The target is the late transcription coactivator of Enterobacteria phage T4.

Target sequence: MTQFSLNDIRPVDETGLSEKELSIKKEKDEIAKLLDRQENGFIIEKMVEEFGMSYLEATTAFLEENSIPETQFAKFIPSGIIEKIQSEAIDENLLRPSVVRCEKTNTLDFLL

Starting minibinder sequence: PSPEEEFIAALLTIYRLIKKGYPDKAVEVFIEFAKSASSPESKEYYRILRKVLKILLLKKALNN

The predicted pose of the binder on its target:
């Protein structure tokens, strides 16, 4: 006589729960990706502050170290960092060394 | 992808290529971006990217 217990035969009788569990896992994975993206932002911010990198330089180094294609940046880099890169490029902050300020040095803008 | 996303991707790629010593490829990336810059927003990004490219190329030549 086959022993049929609700707890002993799980893989077939509860297909609805399996779909629900997959949906929950997808949501958990999406939340984890968002949290990882925020953590990536904190790492980049620390690179900027501790090493005097621009946000462009720090983000480029982060993507290279993690072997992430630049076309995929949006999946891994939070928008707050992207906004700072864009602001740097628009305001030409990329022209100035972030580690040392030399205000008496002639700027390359005059030669360009 | 949005014009902003295309601009950021091009900027990141150009910076890495110049840093790695491939300025000719960085110029090719800029040219490909310029070919697609037809909207007023994309044309503004084109002008910014051109200026940044010139600066990065000059910095590389001066700093070796």

All structures and binding effects here are inferred by computation, not observed.

Q: What happens when the binder changes lysine 51 to tyrosine, valine 52 to tyrosine and isoleucine 55 to valine?

A: The mutant is expected to hurt binding, so the starting design remains the incumbent. Originally, Lys51 forms a salt bridge with target Glu92, while Val52 and Ile55 rest against target Leu94 and Leu95. Lost charge or added bulk may be responsible, but the mutant cannot be placed reliably.

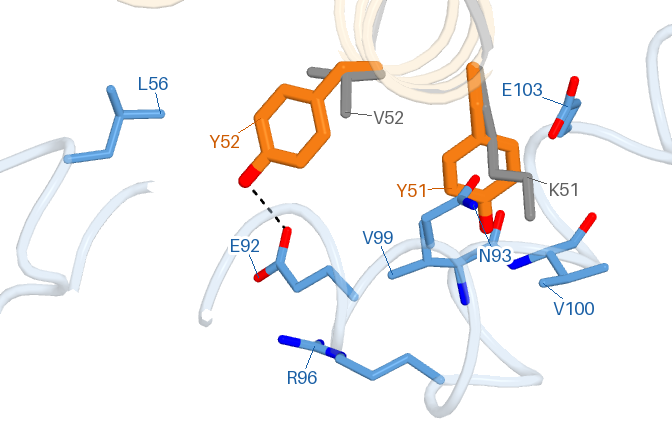
Binder Tyr51 and Tyr52 (orange) and the overlaid old side chains (gray) appear with target residues (blue) including Glu92 and Arg96. These views use one predicted model apiece and draw its polar contacts as dashes; only those that persist from model to model count as bonds in the text.

Q: What about tyrosine 15 to histidine, lysine 59 to arginine and asparagine 64 to glutamine?

A: Predicted binding is essentially unchanged, and the incumbent stays. His15 keeps tyrosine's contacts and adds a hydrogen bond to target Thr60, while Gln64 grazes target Arg101. Arg59 trades packing against target Leu95 for a salt bridge with target Glu57, but approaches the like-charged Arg101, possibly cancelling any gain.

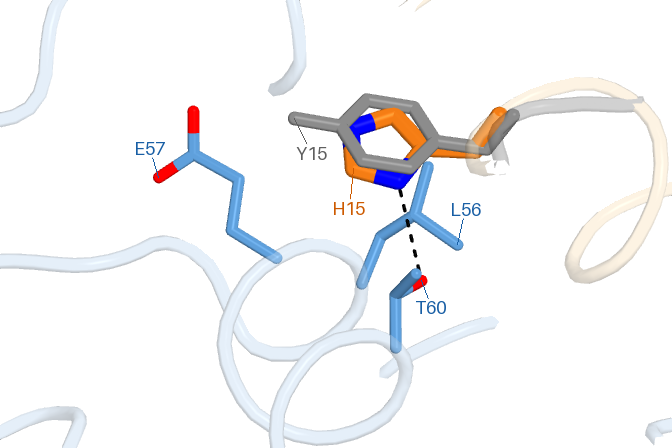
Tyrosine 15 to histidine is shown with target Leu56, Glu57 and Thr60.

Q: How does the binder fare with glutamate 4 to serine, tyrosine 45 to histidine and lysine 59 to valine?

A: These edits are predicted to impair binding greatly. In the incumbent, Glu4 touches target Gln86, Tyr45 hydrogen-bonds to it, and Lys59 bonds to the backbone of target Leu94. Shorter side chains may forfeit these links, though the mutant's pose is uncertain.

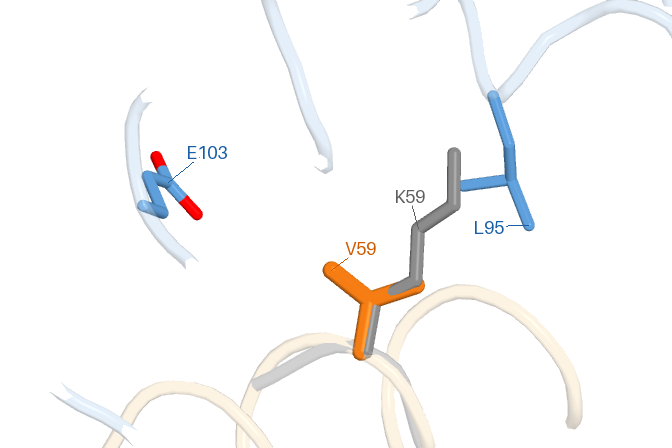
Lysine 59 to valine is overlaid near target Leu95 and Glu103.

Q: What follows from isoleucine 8 to histidine, alanine 9 to tryptophan and lysine 51 to histidine?

A: The combination is expected to hurt badly. Binder Ile8 and Ala9 normally lie against target Phe73, a greasy spot that may suit neither polar histidine nor bulky tryptophan. Histidine also replaces Lys51's charge poorly, but no dependable pose confirms either explanation.

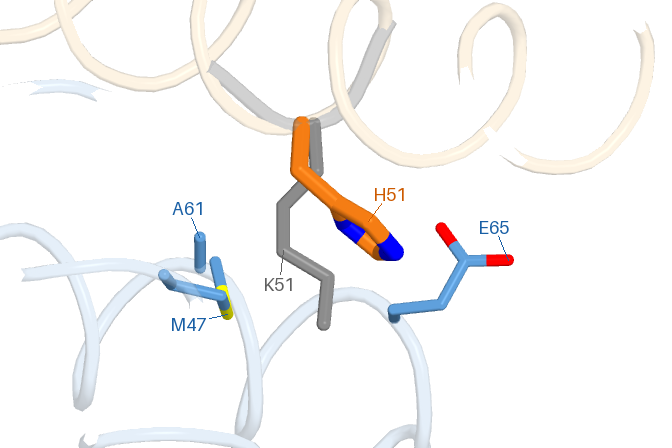
Lysine 51 to histidine is shown in overlay with target Met47, Ala61 and Glu65.

Q: And glutamate 4 to tyrosine, glutamate 5 to methionine and lysine 59 to isoleucine?

A: This set is predicted to impair binding severely. The original residues touch target Gln86, Phe73 and Leu95, respectively, and the new contacts are unclear. Isoleucine cannot supply Lys59's side-chain hydrogen bond, which may contribute.

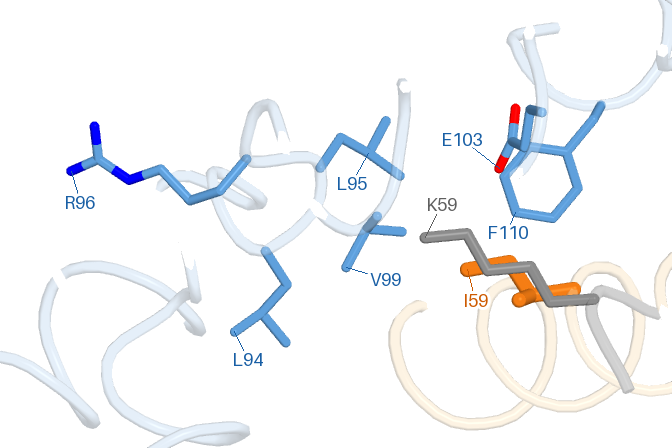
Lysine 59 to isoleucine appears with target Leu94, Leu95 and Arg96.

Q: What comes of phenylalanine 7 to proline, threonine 13 to asparagine and tyrosine 45 to histidine?

A: Together they are expected to hurt. Phe7 and Thr13 only brush the target, but proline could disrupt the binder's first helix, and His45 may fall short of target Gln86. The modelled placement is too uncertain to tell.

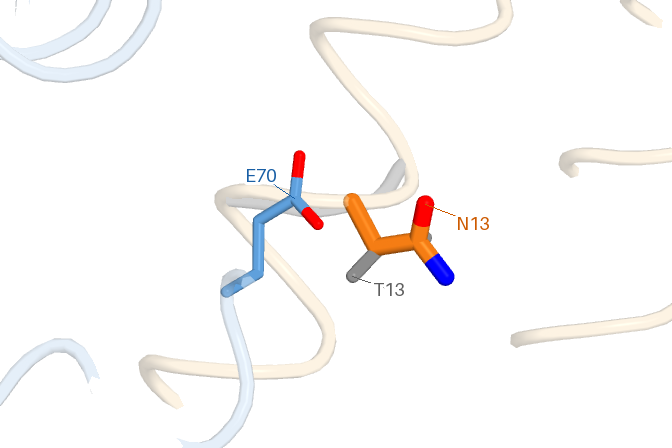
Threonine 13 to asparagine is overlaid beside target Glu70.

Q: How about isoleucine 8 to valine, leucine 11 to tryptophan and lysine 59 to phenylalanine?

A: Binding is predicted to be greatly impaired. Ile8 ordinarily nestles against target Phe73 and Ile82, and Leu11 against target Leu56. Resizing both may spoil that fit, and Phe59 lacks lysine's hydrogen-bonding tip, although no trustworthy pose emerges.

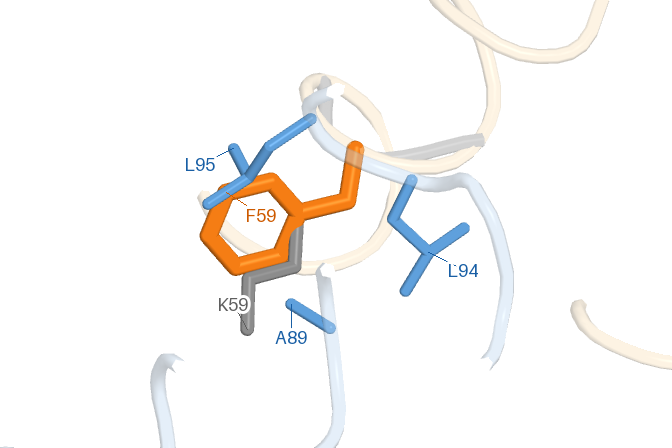
Lysine 59 to phenylalanine is overlaid with target Ala89, Leu94 and Leu95.

Q: What does lysine 51 to arginine do alone?

A: It is predicted to improve binding, and this mutant becomes the incumbent. Arg51 keeps the salt bridge with target Glu92 and also packs against that residue. Its broad, flat end probably adds contact surface while preserving the charge match.

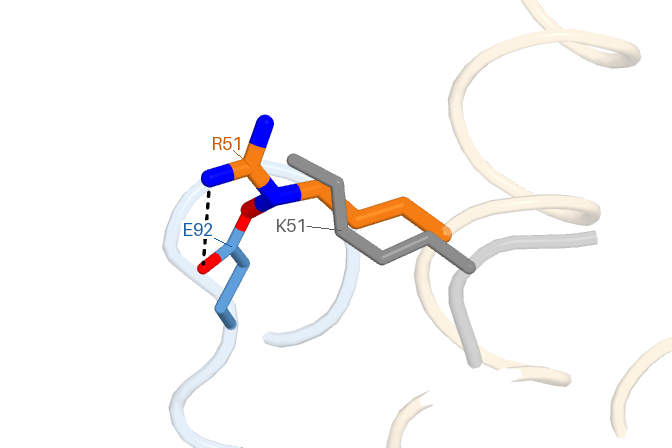
Lysine 51 to arginine is shown beside target Glu92.

Q: What is the effect of alanine 10 to serine, tyrosine 15 to asparagine and lysine 19 to arginine?

A: The edits are expected to help, and all are carried forward. Tyr15 lies across target Leu56, Glu57 and Thr60, whereas Asn15 keeps the Leu56 contact and hydrogen-bonds to Thr60. Position 19 shifts from skimming target Glu64 to skimming target Glu57, Thr60 and Ala61. Ser10 makes no lasting contact, and binder Thr13 settles against target Glu70. The hydrogen bond may contribute, but the His15 mutant has one too without a net gain.

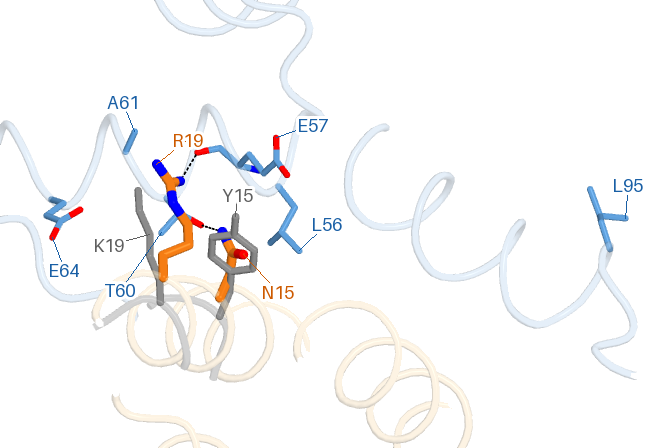
Tyrosine 15 to asparagine and lysine 19 to arginine appear with target Leu56, Glu57, Thr60 and Glu64.

Q: What about glutamate 4 to methionine, leucine 58 to arginine and lysine 60 to histidine?

A: This mutant is predicted to improve binding greatly and takes over as the incumbent. The contacts do not explain why: Glu4 packs against target Gln86, Met4 merely grazes it and target Ile82, and binder positions 58 and 60 have no stable contact before or after.

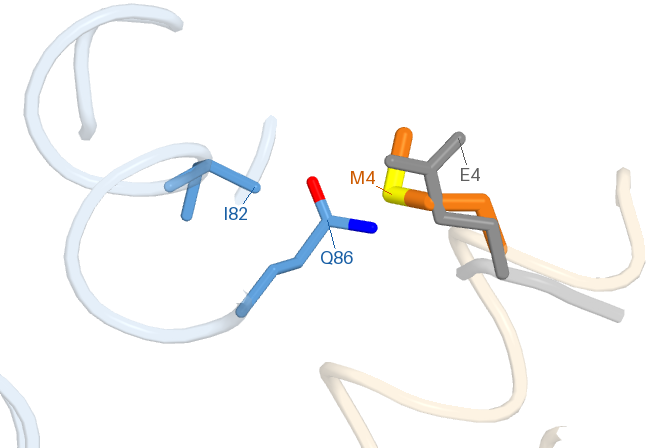
Glutamate 4 to methionine is shown with target Ile82 and Gln86.

Q: How does the binder respond to lysine 20 to tyrosine?

A: This single edit is expected to hurt severely. Lys20's salt bridge with target Glu64 gives way to a hydrogen bond and packing, suggesting that charge matters here. Despite some new contacts elsewhere, binder Tyr45 loses its bond to target Gln86, and binder Arg16 its packing against target Glu70.

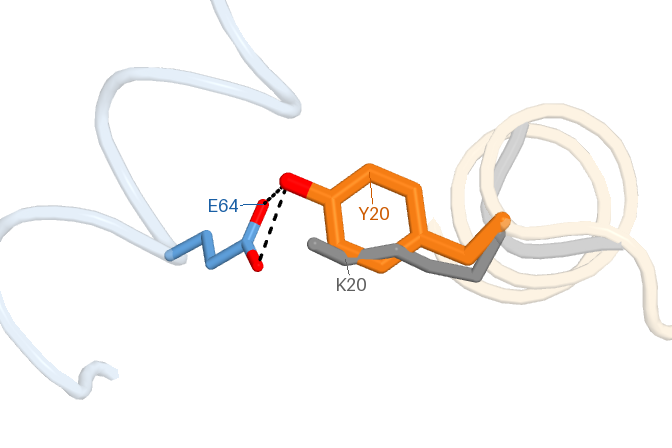
Lysine 20 to tyrosine is overlaid beside target Glu64.

Q: And glutamate 6 to valine?

A: It is expected to make little difference and is not kept. Neither residue holds a contact with the target. Binder Arg16 gains packing against target Thr60, while Tyr45 loses its bond to target Gln86, so that bond may not be essential.

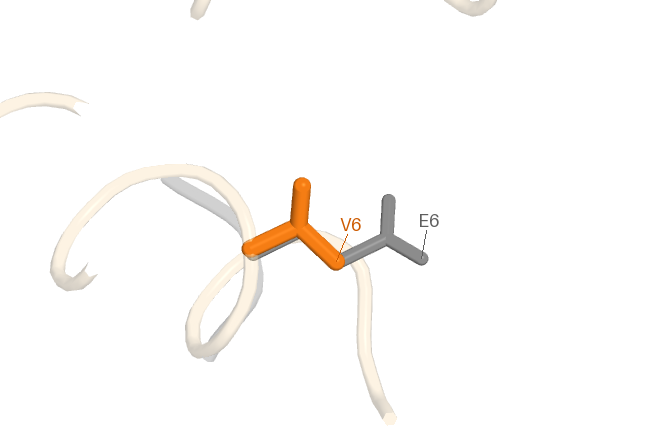
Glutamate 6 to valine is shown with no target residue near enough to draw.

Q: What happens with isoleucine 48 to glutamate, valine 52 to glutamine and isoleucine 55 to leucine?

A: They are predicted to impair binding sharply. Ile48 and Val52 both cover target Ala89; Gln52 still does, but Glu48 hardly reaches it. Position 55 moves from target Glu92 to target Arg96. Polar groups probably suit the nonpolar Ala89 poorly, though no edit is isolated.

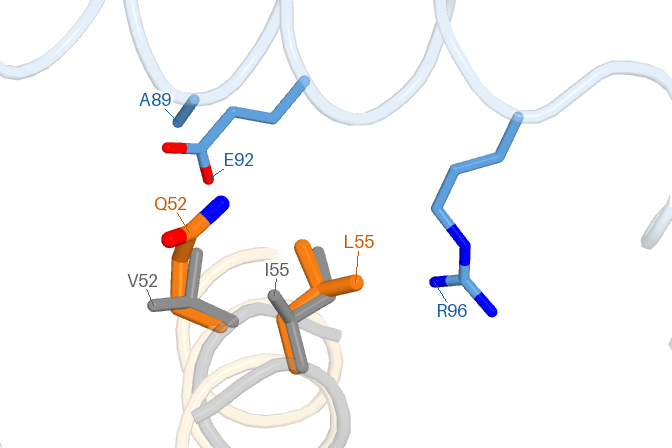
Isoleucine 55 to leucine and valine 52 to glutamine are overlaid with target Ala89, Glu92 and Arg96.

Q: What of proline 23 to aspartate, lysine 35 to arginine and leucine 62 to alanine?

A: The set is expected to hurt slightly. None of the original residues engages the target steadily. Ala62 now touches target Arg101 and forms a backbone hydrogen bond with it, but binder Ile55 leaves target Glu92, perhaps offsetting the added contacts.

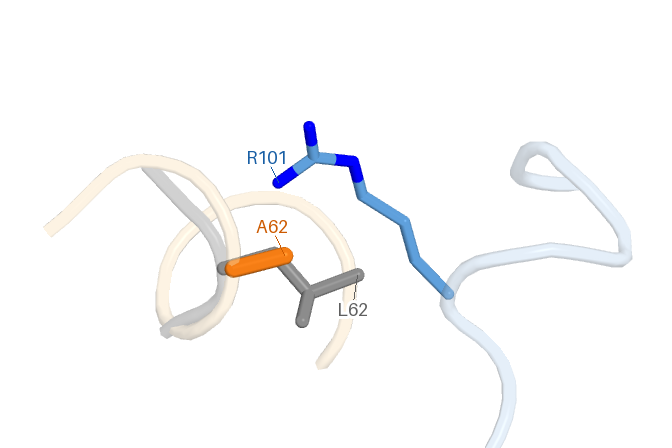
Leucine 62 to alanine is overlaid near target Arg101.

Q: What results from asparagine 15 to tyrosine, arginine 19 to lysine and arginine 58 to leucine?

A: Restoring these starting residues is predicted to impair binding. The incumbent's Arg19 by now forms a salt bridge with target Glu57, which Lys19 retains, and position 58 still lacks a stable contact. Tyr15 packs more broadly but loses the hydrogen bond to target Thr60, a possible but unproven cause.

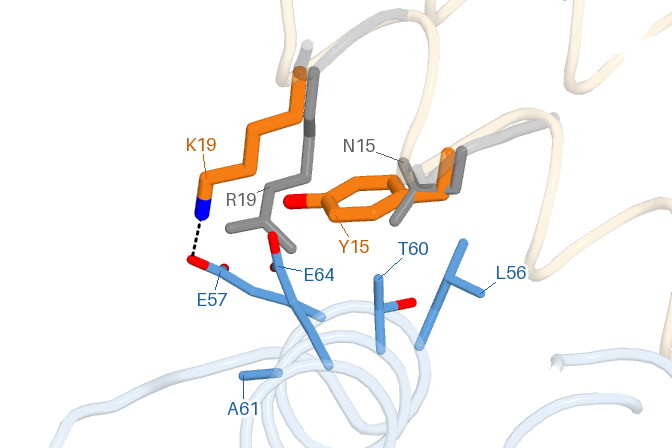
Asparagine 15 to tyrosine and arginine 19 to lysine appear with target Leu56, Glu57 and Thr60.

The best design overall, predicted to bind far better than the start, carries Met4, Ser10, Asn15, Arg19, Arg51, Arg58 and His60.

Final sequence: PSPMEEFIASLLTINRLIRKGYPDKAVEVFIEFAKSASSPESKEYYRILRRVLKILLRKHALNN

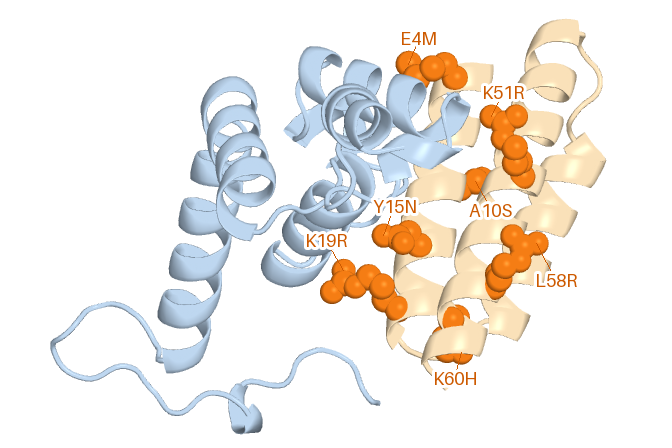
The final complex shows the target in pale blue and the binder in pale orange, with changed side chains as orange spheres.

The predictions favor a binder whose first helix sets nonpolar Ile8, Ala9, Leu11 and Leu12 against the target's Phe73, Ile82, Leu56 and Leu63, with a compact hydrogen-bonding residue at position 15 facing target Thr60. They favor positive side chains at binder positions 16, 19, 20 and 51, opposite target Glu70, Glu57, Glu64 and Glu92, with arginine preferred at 51. On the third helix, they lean toward nonpolar residues at 48, 52 and 55, tyrosine at 45 and a long basic residue at 59.

The clearest thing to avoid is trading Lys20's charge for tyrosine. Less directly, the combined edits argue against proline in the first helix and against bulky or polar replacements at the nonpolar contacts.